User: The target is a NIPSNAP family protein from Deinococcus.

Target sequence: MFYEFRRYTTRPGQRDAWVQVMQGEILPYQTAQGMTYVASFTDDTDPDTYYWIRRFDSEAQRQELYAAVYDTDTWHALLARHGHLLAAEPHVTRLVPTAHSPLL

Starting nanobody, numbered sequentially: QVQLQESGGGLVQAGGSLRLSCAVSGITVTKLYVYWYRQAPGKQRELVAIIRRSGSTDYADSAKGRFTISRDNTKNTVYLQMDNLKPEDTAVYYCNAHRGDFAYWGQGTQVTVSS

A model of the two together, with the target as the first chain:
């Protein structure tokens, strides 16, 4: 079991639009396919930075869910409509909770 | 940096053939979901063909039976073989790819089919 901590850089002025796309389209789609959404955040001082966290039970599950989400016409259409809001590829860090972390 | 570079477009007579190439740099092509799109003047961009990480493929109805998407892992390149071309196939063809929630696009290659 592990978390993906994801940091996105939006184009200037586009973070609010990206937040709306995440909340209204991407997160509902990904969770309907079985992905576990944990939390999302905007950066307090950098207006172009958005963070979110999802959880996987194993690497095998992550690969299965990645295929179910990303290798689809639905996902491709989402990127065609909204991908212009991002300025760069997101930075992804894989995390394992410490023994006393409240997220297990 | 991931980059996509299309080539192989040109002028061809109806009934002819072309092979488009999408050369991938910055990542192994087998880690990408790769698509061919096309856009004719004054029309919306439309999906033509898909090759998934597994190598499985899918096609728009307009391309079935005439177009073949393939991948050469040793050349890190995706191809679109286009046979029995029609004037309606005239468009700019784009390679598009992602490995998650960020899409990469090539600059496009022009295909012109004369009657």
């Amino acid at each position: 079991m592990f978390y993906e901590f994801r940091r996105y850089t939006t184009r200037p002025g586009q973070r609010d639009a990206w937040v709306q796309v995440m909340q209204g389209e991407i997160l509902p789609y990904q969770t309907a396919q079985g992905m576990t959404y944990v939390a999302s955040f905007t950066d307090d001082t950098d207006p172009d930075t958005y963070y979110w966290i999802r959880r996987f039970d194993s690497e095998a599950q992550r690969q299965e869910l990645y295929a179910a989400v990303y290798d689809t016409d639905t996902w491709h259409a989402l990127l065609a409509r909204h991908g212009h809001l991002l300025a760069a590829e997101p930075h992804v860090t894989r995390l394992v909770p410490t023994a006393h972390s409240p997220l297990l | 940096q991931v980059q996509l570079q299309e080539s192989g477009g040109g002028l061809v007579q109806a009934g002819g053939s072309l092979r488009l190439s999408c050369a991938v740099s910055g990542i192994t092509v087998t880690k990408l979901y790769v698509y061919w799109y096309r856009q004719a003047p004054g029309k919306q961009r439309e999906l033509v063909a898909i090759i998934r990480r597994s190598g499985s493929t899918d096609y728009a109805d307009s391309a079935k039976g005439r177009f073949t998407i393939s991948r050469d892992n040793t050349k890190n390149t995706v191809y679109l073989q286009m046979d029995n071309l029609k004037p309606e196939d005239t468009a700019v063809y784009y390679c598009n790819a992602h490995r998650g929630d960020f899409a990469y696009w090539g600059q496009g290659t022009q295909v012109t089919v004369s009657s």

Advisor: All structures and binding effects here are computed predictions, not experimental measurements.

User: The first design combines D101L and Y104N in the binder's CDR3. D101 forms a salt bridge with target R6, hydrogen-bonds to Y8 and contacts W75, while Y104 hydrogen-bonds to E89. Would dropping it mean missing a better binder?

Advisor: No, predicted binding declines, and the placement is uncertain. Leucine cannot pair with R6 and asparagine may not reach E89, so either could be responsible.

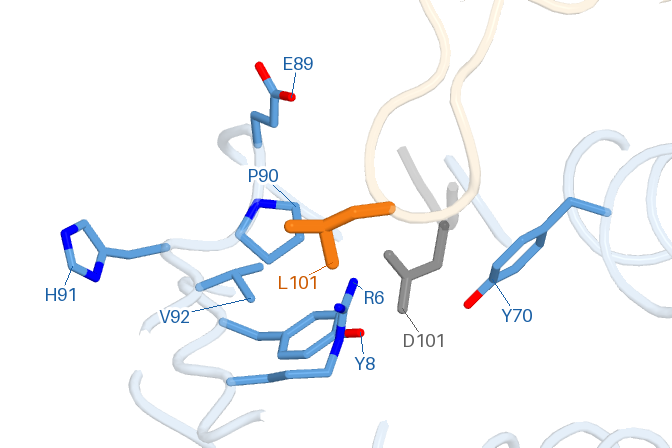
D101L overlaid on the earlier pose near target R6, Y8 and E89, with the old side chain gray, the new orange and target residues blue. Here and below, any dashes link polar atoms that lie close in one sampled model; some don't hold up in repeat predictions, and the text doesn't count them.

User: Binder Y33, in CDR1, rests against target Y70 and D71, and F102 covers the L86–P90 loop. With Y33W and F102W, would the binder hold on more firmly?

Advisor: Yes, the predicted hold is firmer, so this becomes the parent sequence. W33 lies against target D71, T72 and H76, and W102 stays on the loop, although binder G100 and D101 lose hydrogen bonds. Larger rings may bury more surface, but neither replacement can be credited alone.

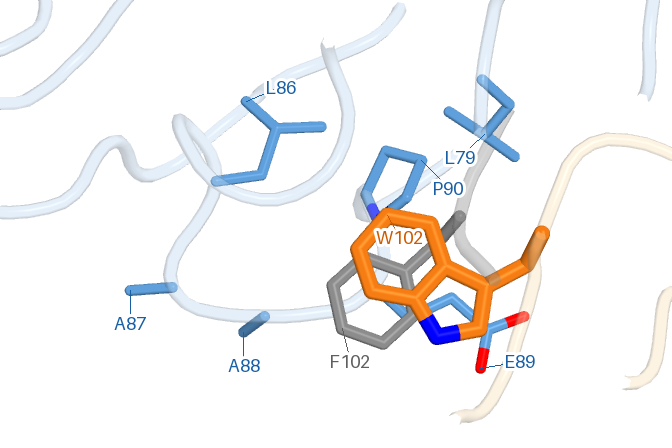
F102W beside target L79 and L86–P90.

User: Binder W102 touches target L86, A88, E89 and P90. Would W102I count as affinity-maturing?

Advisor: No, it erodes predicted affinity and leaves no reliable pose. This loop probably suits a flat aromatic ring better than a branched aliphatic side chain.

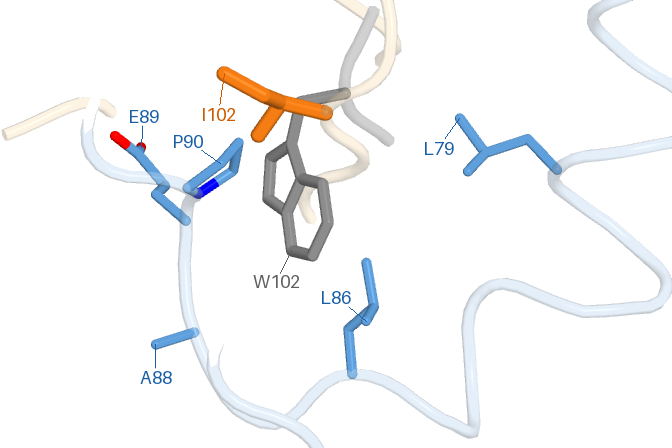
W102I near target L86, A88, E89 and P90.

User: Binder W33 contacts target D71, T72 and H76, and R52 in CDR2 pairs with D73. Would I miss a better binder by skipping W33Y with R52S?

Advisor: No, predicted binding falls sharply, with no dependable pose. Shrinking the ring while removing the salt bridge plausibly loosens the grip on that whole patch.

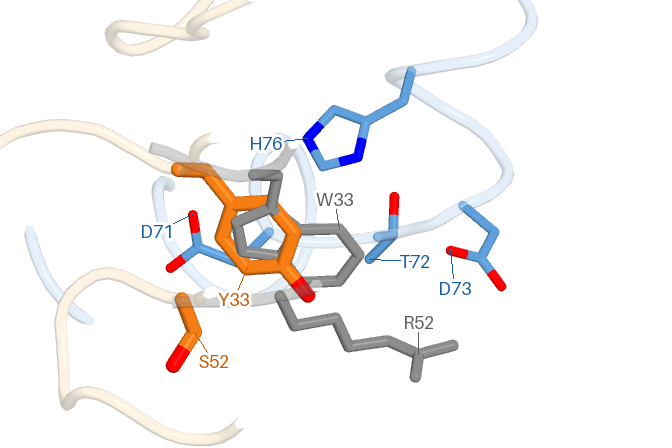
W33Y and R52S near target D71, T72, D73 and H76.

User: Binder Y35 hydrogen-bonds to target D73 and H76, while R52 and R99 form salt bridges with D73 and E89. Would Y35S, R52N and R99N together tighten the hold?

Advisor: No, the modelled hold is far weaker and the docking unresolved. Two charge pairs and a ring disappear at once, so their contributions cannot be separated.

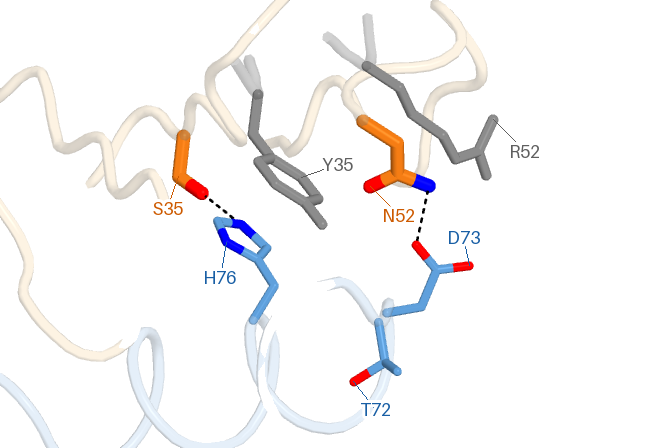
Y35S and R52N near target T72, D73 and H76.

User: Binder Y35 also leans on target H76. Is Y35R alone an affinity-maturing change?

Advisor: No, computed affinity drops, and the pose is uncertain. Arginine might seem a natural partner for target D73, but it apparently cannot substitute for tyrosine's ring.

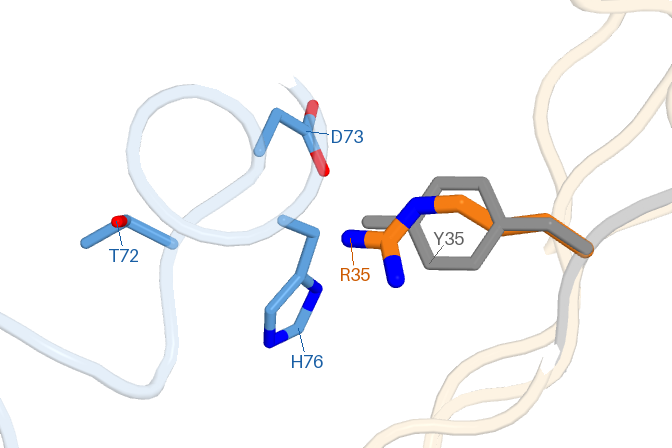
Y35R overlaid on the earlier pose near target T72, D73 and H76.

User: Binder G100, in CDR3, only grazes target Y70 and W75. Would leaving out G100R cost me a better binder?

Advisor: Yes, keep it: it is predicted to bind far better and becomes the parent sequence. R100 lies against target Y66 and Y70, and its backbone hydrogen-bonds to W75. Filling space beside those rings probably outweighs the nearby positive charge of target R62. Binder W33 and H98 also gain hydrogen bonds to H76, while Y35 loses its own.

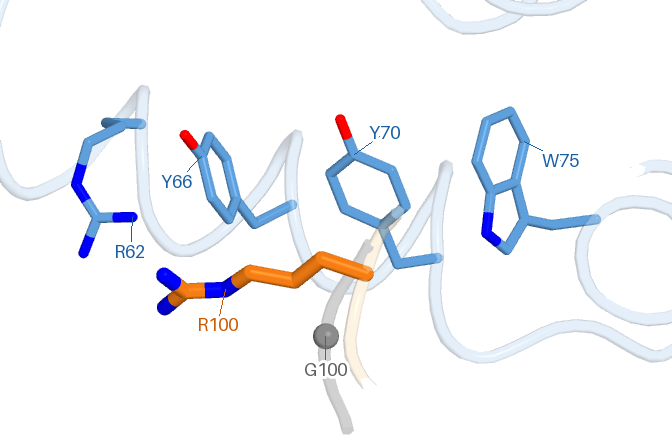
G100R among target R62, Y66, Y70 and W75.

User: Binder W33 now hydrogen-bonds to target D71 and H76 and touches T72 and D73. Would W33R give a firmer grip?

Advisor: No, the predicted grip is weaker. R33 forms a salt bridge with D73 and still bonds to H76, but leaves D71 and T72. Tryptophan's broad coverage seems worth more than the added charge pair.

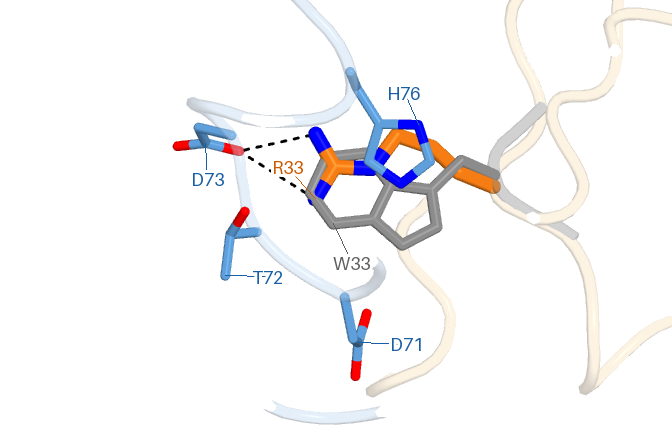
W33R beside target D71, T72, D73 and H76.

User: Binder W33 spans that patch, R52 pairs with target D73, and R100 lies on Y66 and Y70. Would W33Q, R52P and R100L together mature affinity?

Advisor: No, predicted affinity falls steeply. Q33 retains only H76 and P52 makes no lasting contact, although binder R53 gains a salt bridge with D71. L100 keeps the tyrosine contacts and backbone bond, so the damage may lie mostly at 33 and 52.

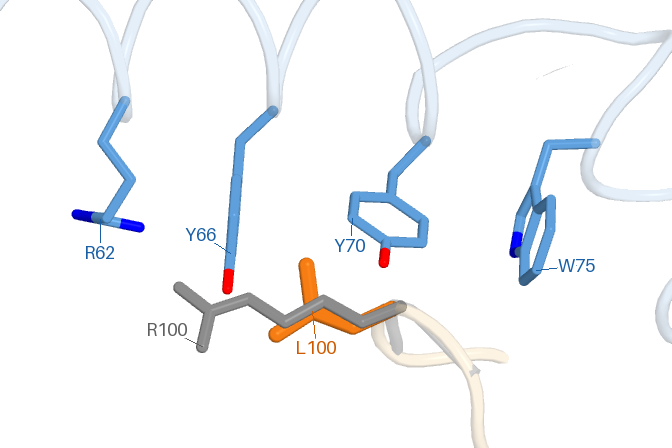
R100L among target R62, Y66, Y70 and W75.

User: Binder R52 pairs with target D73, and Y104 hydrogen-bonds to E89. If I discard R52S with Y104A, am I missing a better binder?

Advisor: No, it is expected to bind far worse and has no trustworthy pose. The short side chains probably reach neither acidic partner.

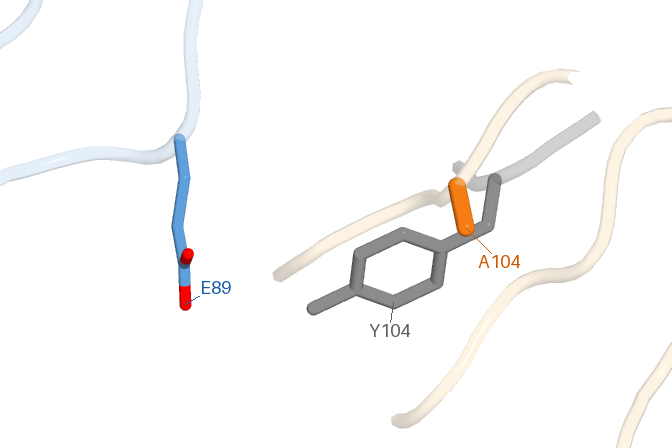
Y104A near target E89.

User: Binder Y35 now just brushes target H76, while Y104 bonds to E89. Would Y35N with Y104R hold more firmly?

Advisor: No, much less firmly in the prediction. Neither new residue keeps a stable target contact, so R104 forms no salt bridge with E89. Losing tyrosine's bond may matter, as may some supporting role of Y35.

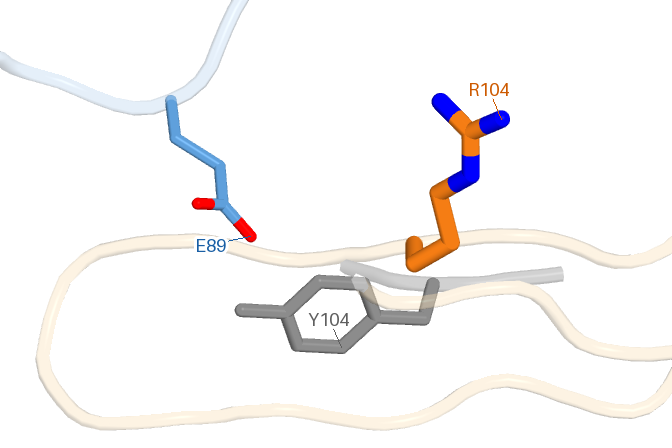
Y104R near target E89.

User: What about Y35T with R100V, replacing the binder's light touch on target H76 and its contact with Y66 and Y70? Does that mature affinity?

Advisor: No, computed affinity erodes badly. T35 makes no steady contact, while V100 keeps both tyrosines and the backbone bond. Binder H98 and D101 lose touch with A80 and P90, but these small shifts don't explain so large a decline.

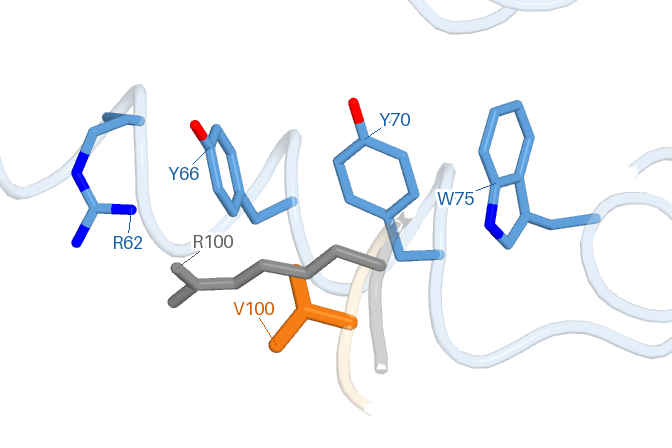
R100V among target R62, Y66, Y70 and W75.

User: Binder W33 and H98 both hydrogen-bond to target H76, which Y35 skims, and H98 also touches L79 and A80. Would omitting the design with W33L, Y35F and H98I lose a better binder?

Advisor: No, predicted binding is far poorer and the placement doubtful. None of the new side chains can hydrogen-bond, which suggests that hydrophobicity alone is insufficient around H76.

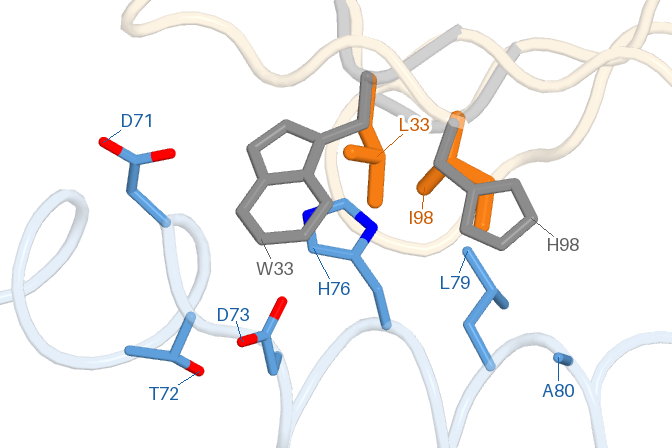
H98I and W33L overlaid on the earlier pose near target D71, H76, L79 and A80.

User: Binder R53, in CDR2, hardly reaches target D71. Would R53S strengthen the hold?

Advisor: No, the predicted hold is about as firm as before, and the parent sequence stays. S53 is just as marginal, so this position seems to contribute little.

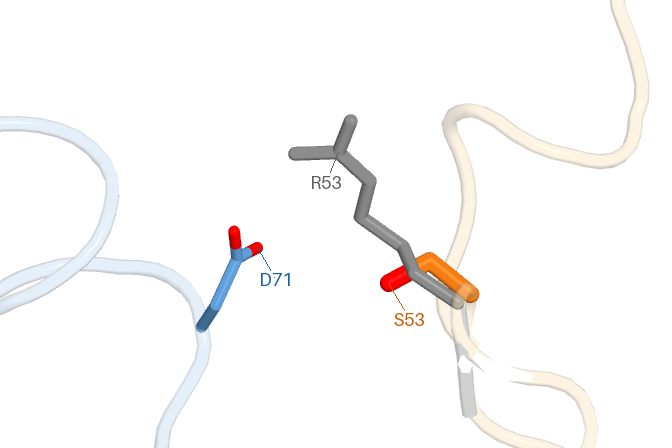
R53S near target D71.

User: Binder V34 and R99 have no persistent target contact in the parent sequence, and W102 covers L86–P90. Are V34M, R99Y and W102F together affinity-maturing?

Advisor: Yes, predicted affinity improves, making this the parent sequence. F102 touches the same residues, M34 and Y99 make no steady contact, and binder A103 gains contact with target L79. The contacts say little about why it improves; a subtle reshaping of the binder's loops is possible.

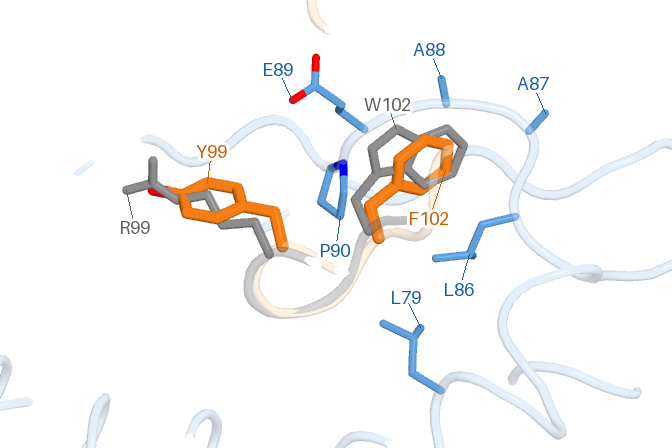
W102F and R99Y near target L79 and L86–P90.

User: Binder Y104 both hydrogen-bonds to target E89 and rests against it. Would dropping Y104V mean missing a better binder?

Advisor: No, modelled binding declines. V104 loses steady contact with the target, presumably because it lacks tyrosine's reach and hydroxyl group.

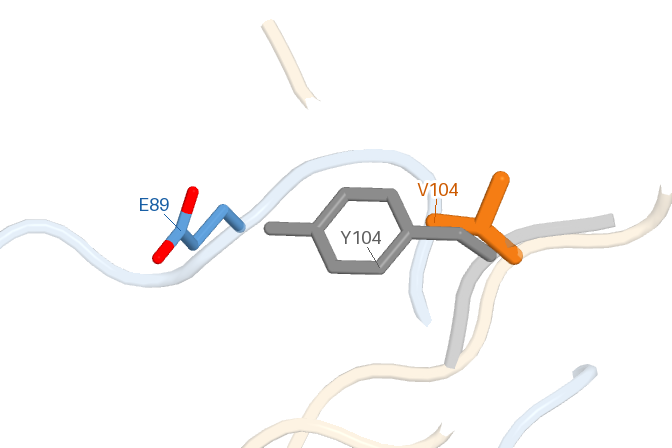
Y104V near target E89.

User: Binder W33 covers target D71–D73 and H76, R100 engages Y66, Y70 and W75, and F102 covers L86–P90. Would W33G, R100K and F102W give a firmer hold?

Advisor: No, the predicted hold is far looser. G33 has no stable contact, K100 keeps only Y66, and W102 misses A87. Binder D101 also loses Y8, while Y35 and Y37 move against H76. Since earlier parent sequences accommodate W102, positions 33 and 100 are the likelier causes.

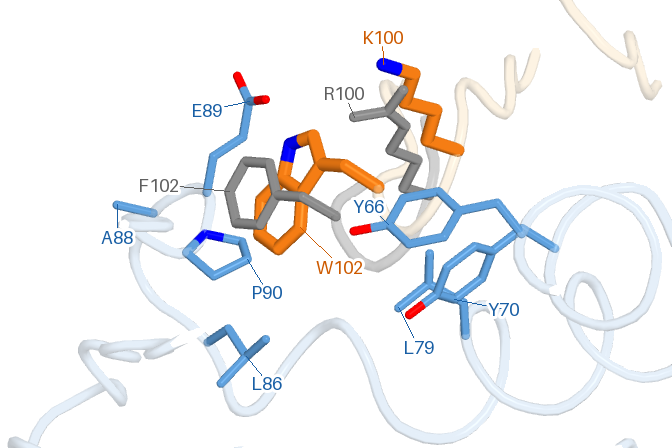
F102W and R100K near target Y66, Y70 and the L86–P90 loop.

User: Which design is best overall, and what does this target want?

Advisor: The best carries Y33W, V34M, R99Y and G100R. It is predicted to bind far better than the start, with a confidently modelled interface.

Its sequence: QVQLQESGGGLVQAGGSLRLSCAVSGITVTKLWMYWYRQAPGKQRELVAIIRRSGSTDYADSAKGRFTISRDNTKNTVYLQMDNLKPEDTAVYYCNAHYRDFAYWGQGTQVTVSS

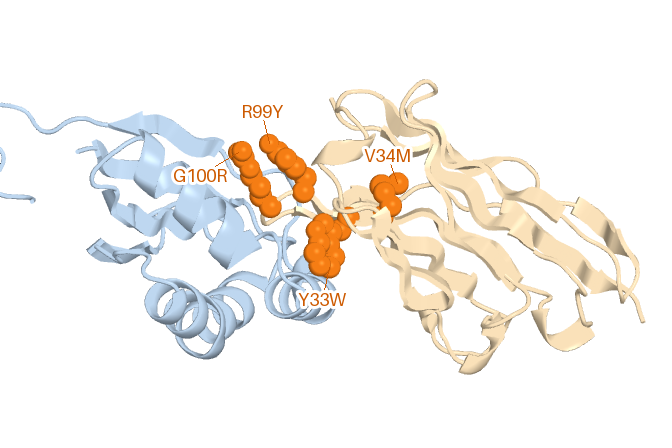
The final complex, with the target pale blue, the binder pale orange and side chains that differ from the start as orange spheres.

Advisor: The predictions favor tryptophan at binder position 33, covering target D71–D73 and H76, and arginine at 100, against Y66 and Y70. They also favor an aromatic ring at 102 on the L86–P90 loop and tyrosine at 104, bonded to E89. Binder R52 pairs with target D73, H98 bonds to H76, and D101 engages R6 and Y8. These three look worth keeping, though none is replaced alone. Binder A103 adds a small contact with L79, and position 53 tolerates serine.

The predictions argue against trading the rings at 33, 102 and 104 for non-aromatic side chains, even when an arginine offers a charge pair. They also discourage replacing Y35: despite its faint final contact, every design that changes it fares worse.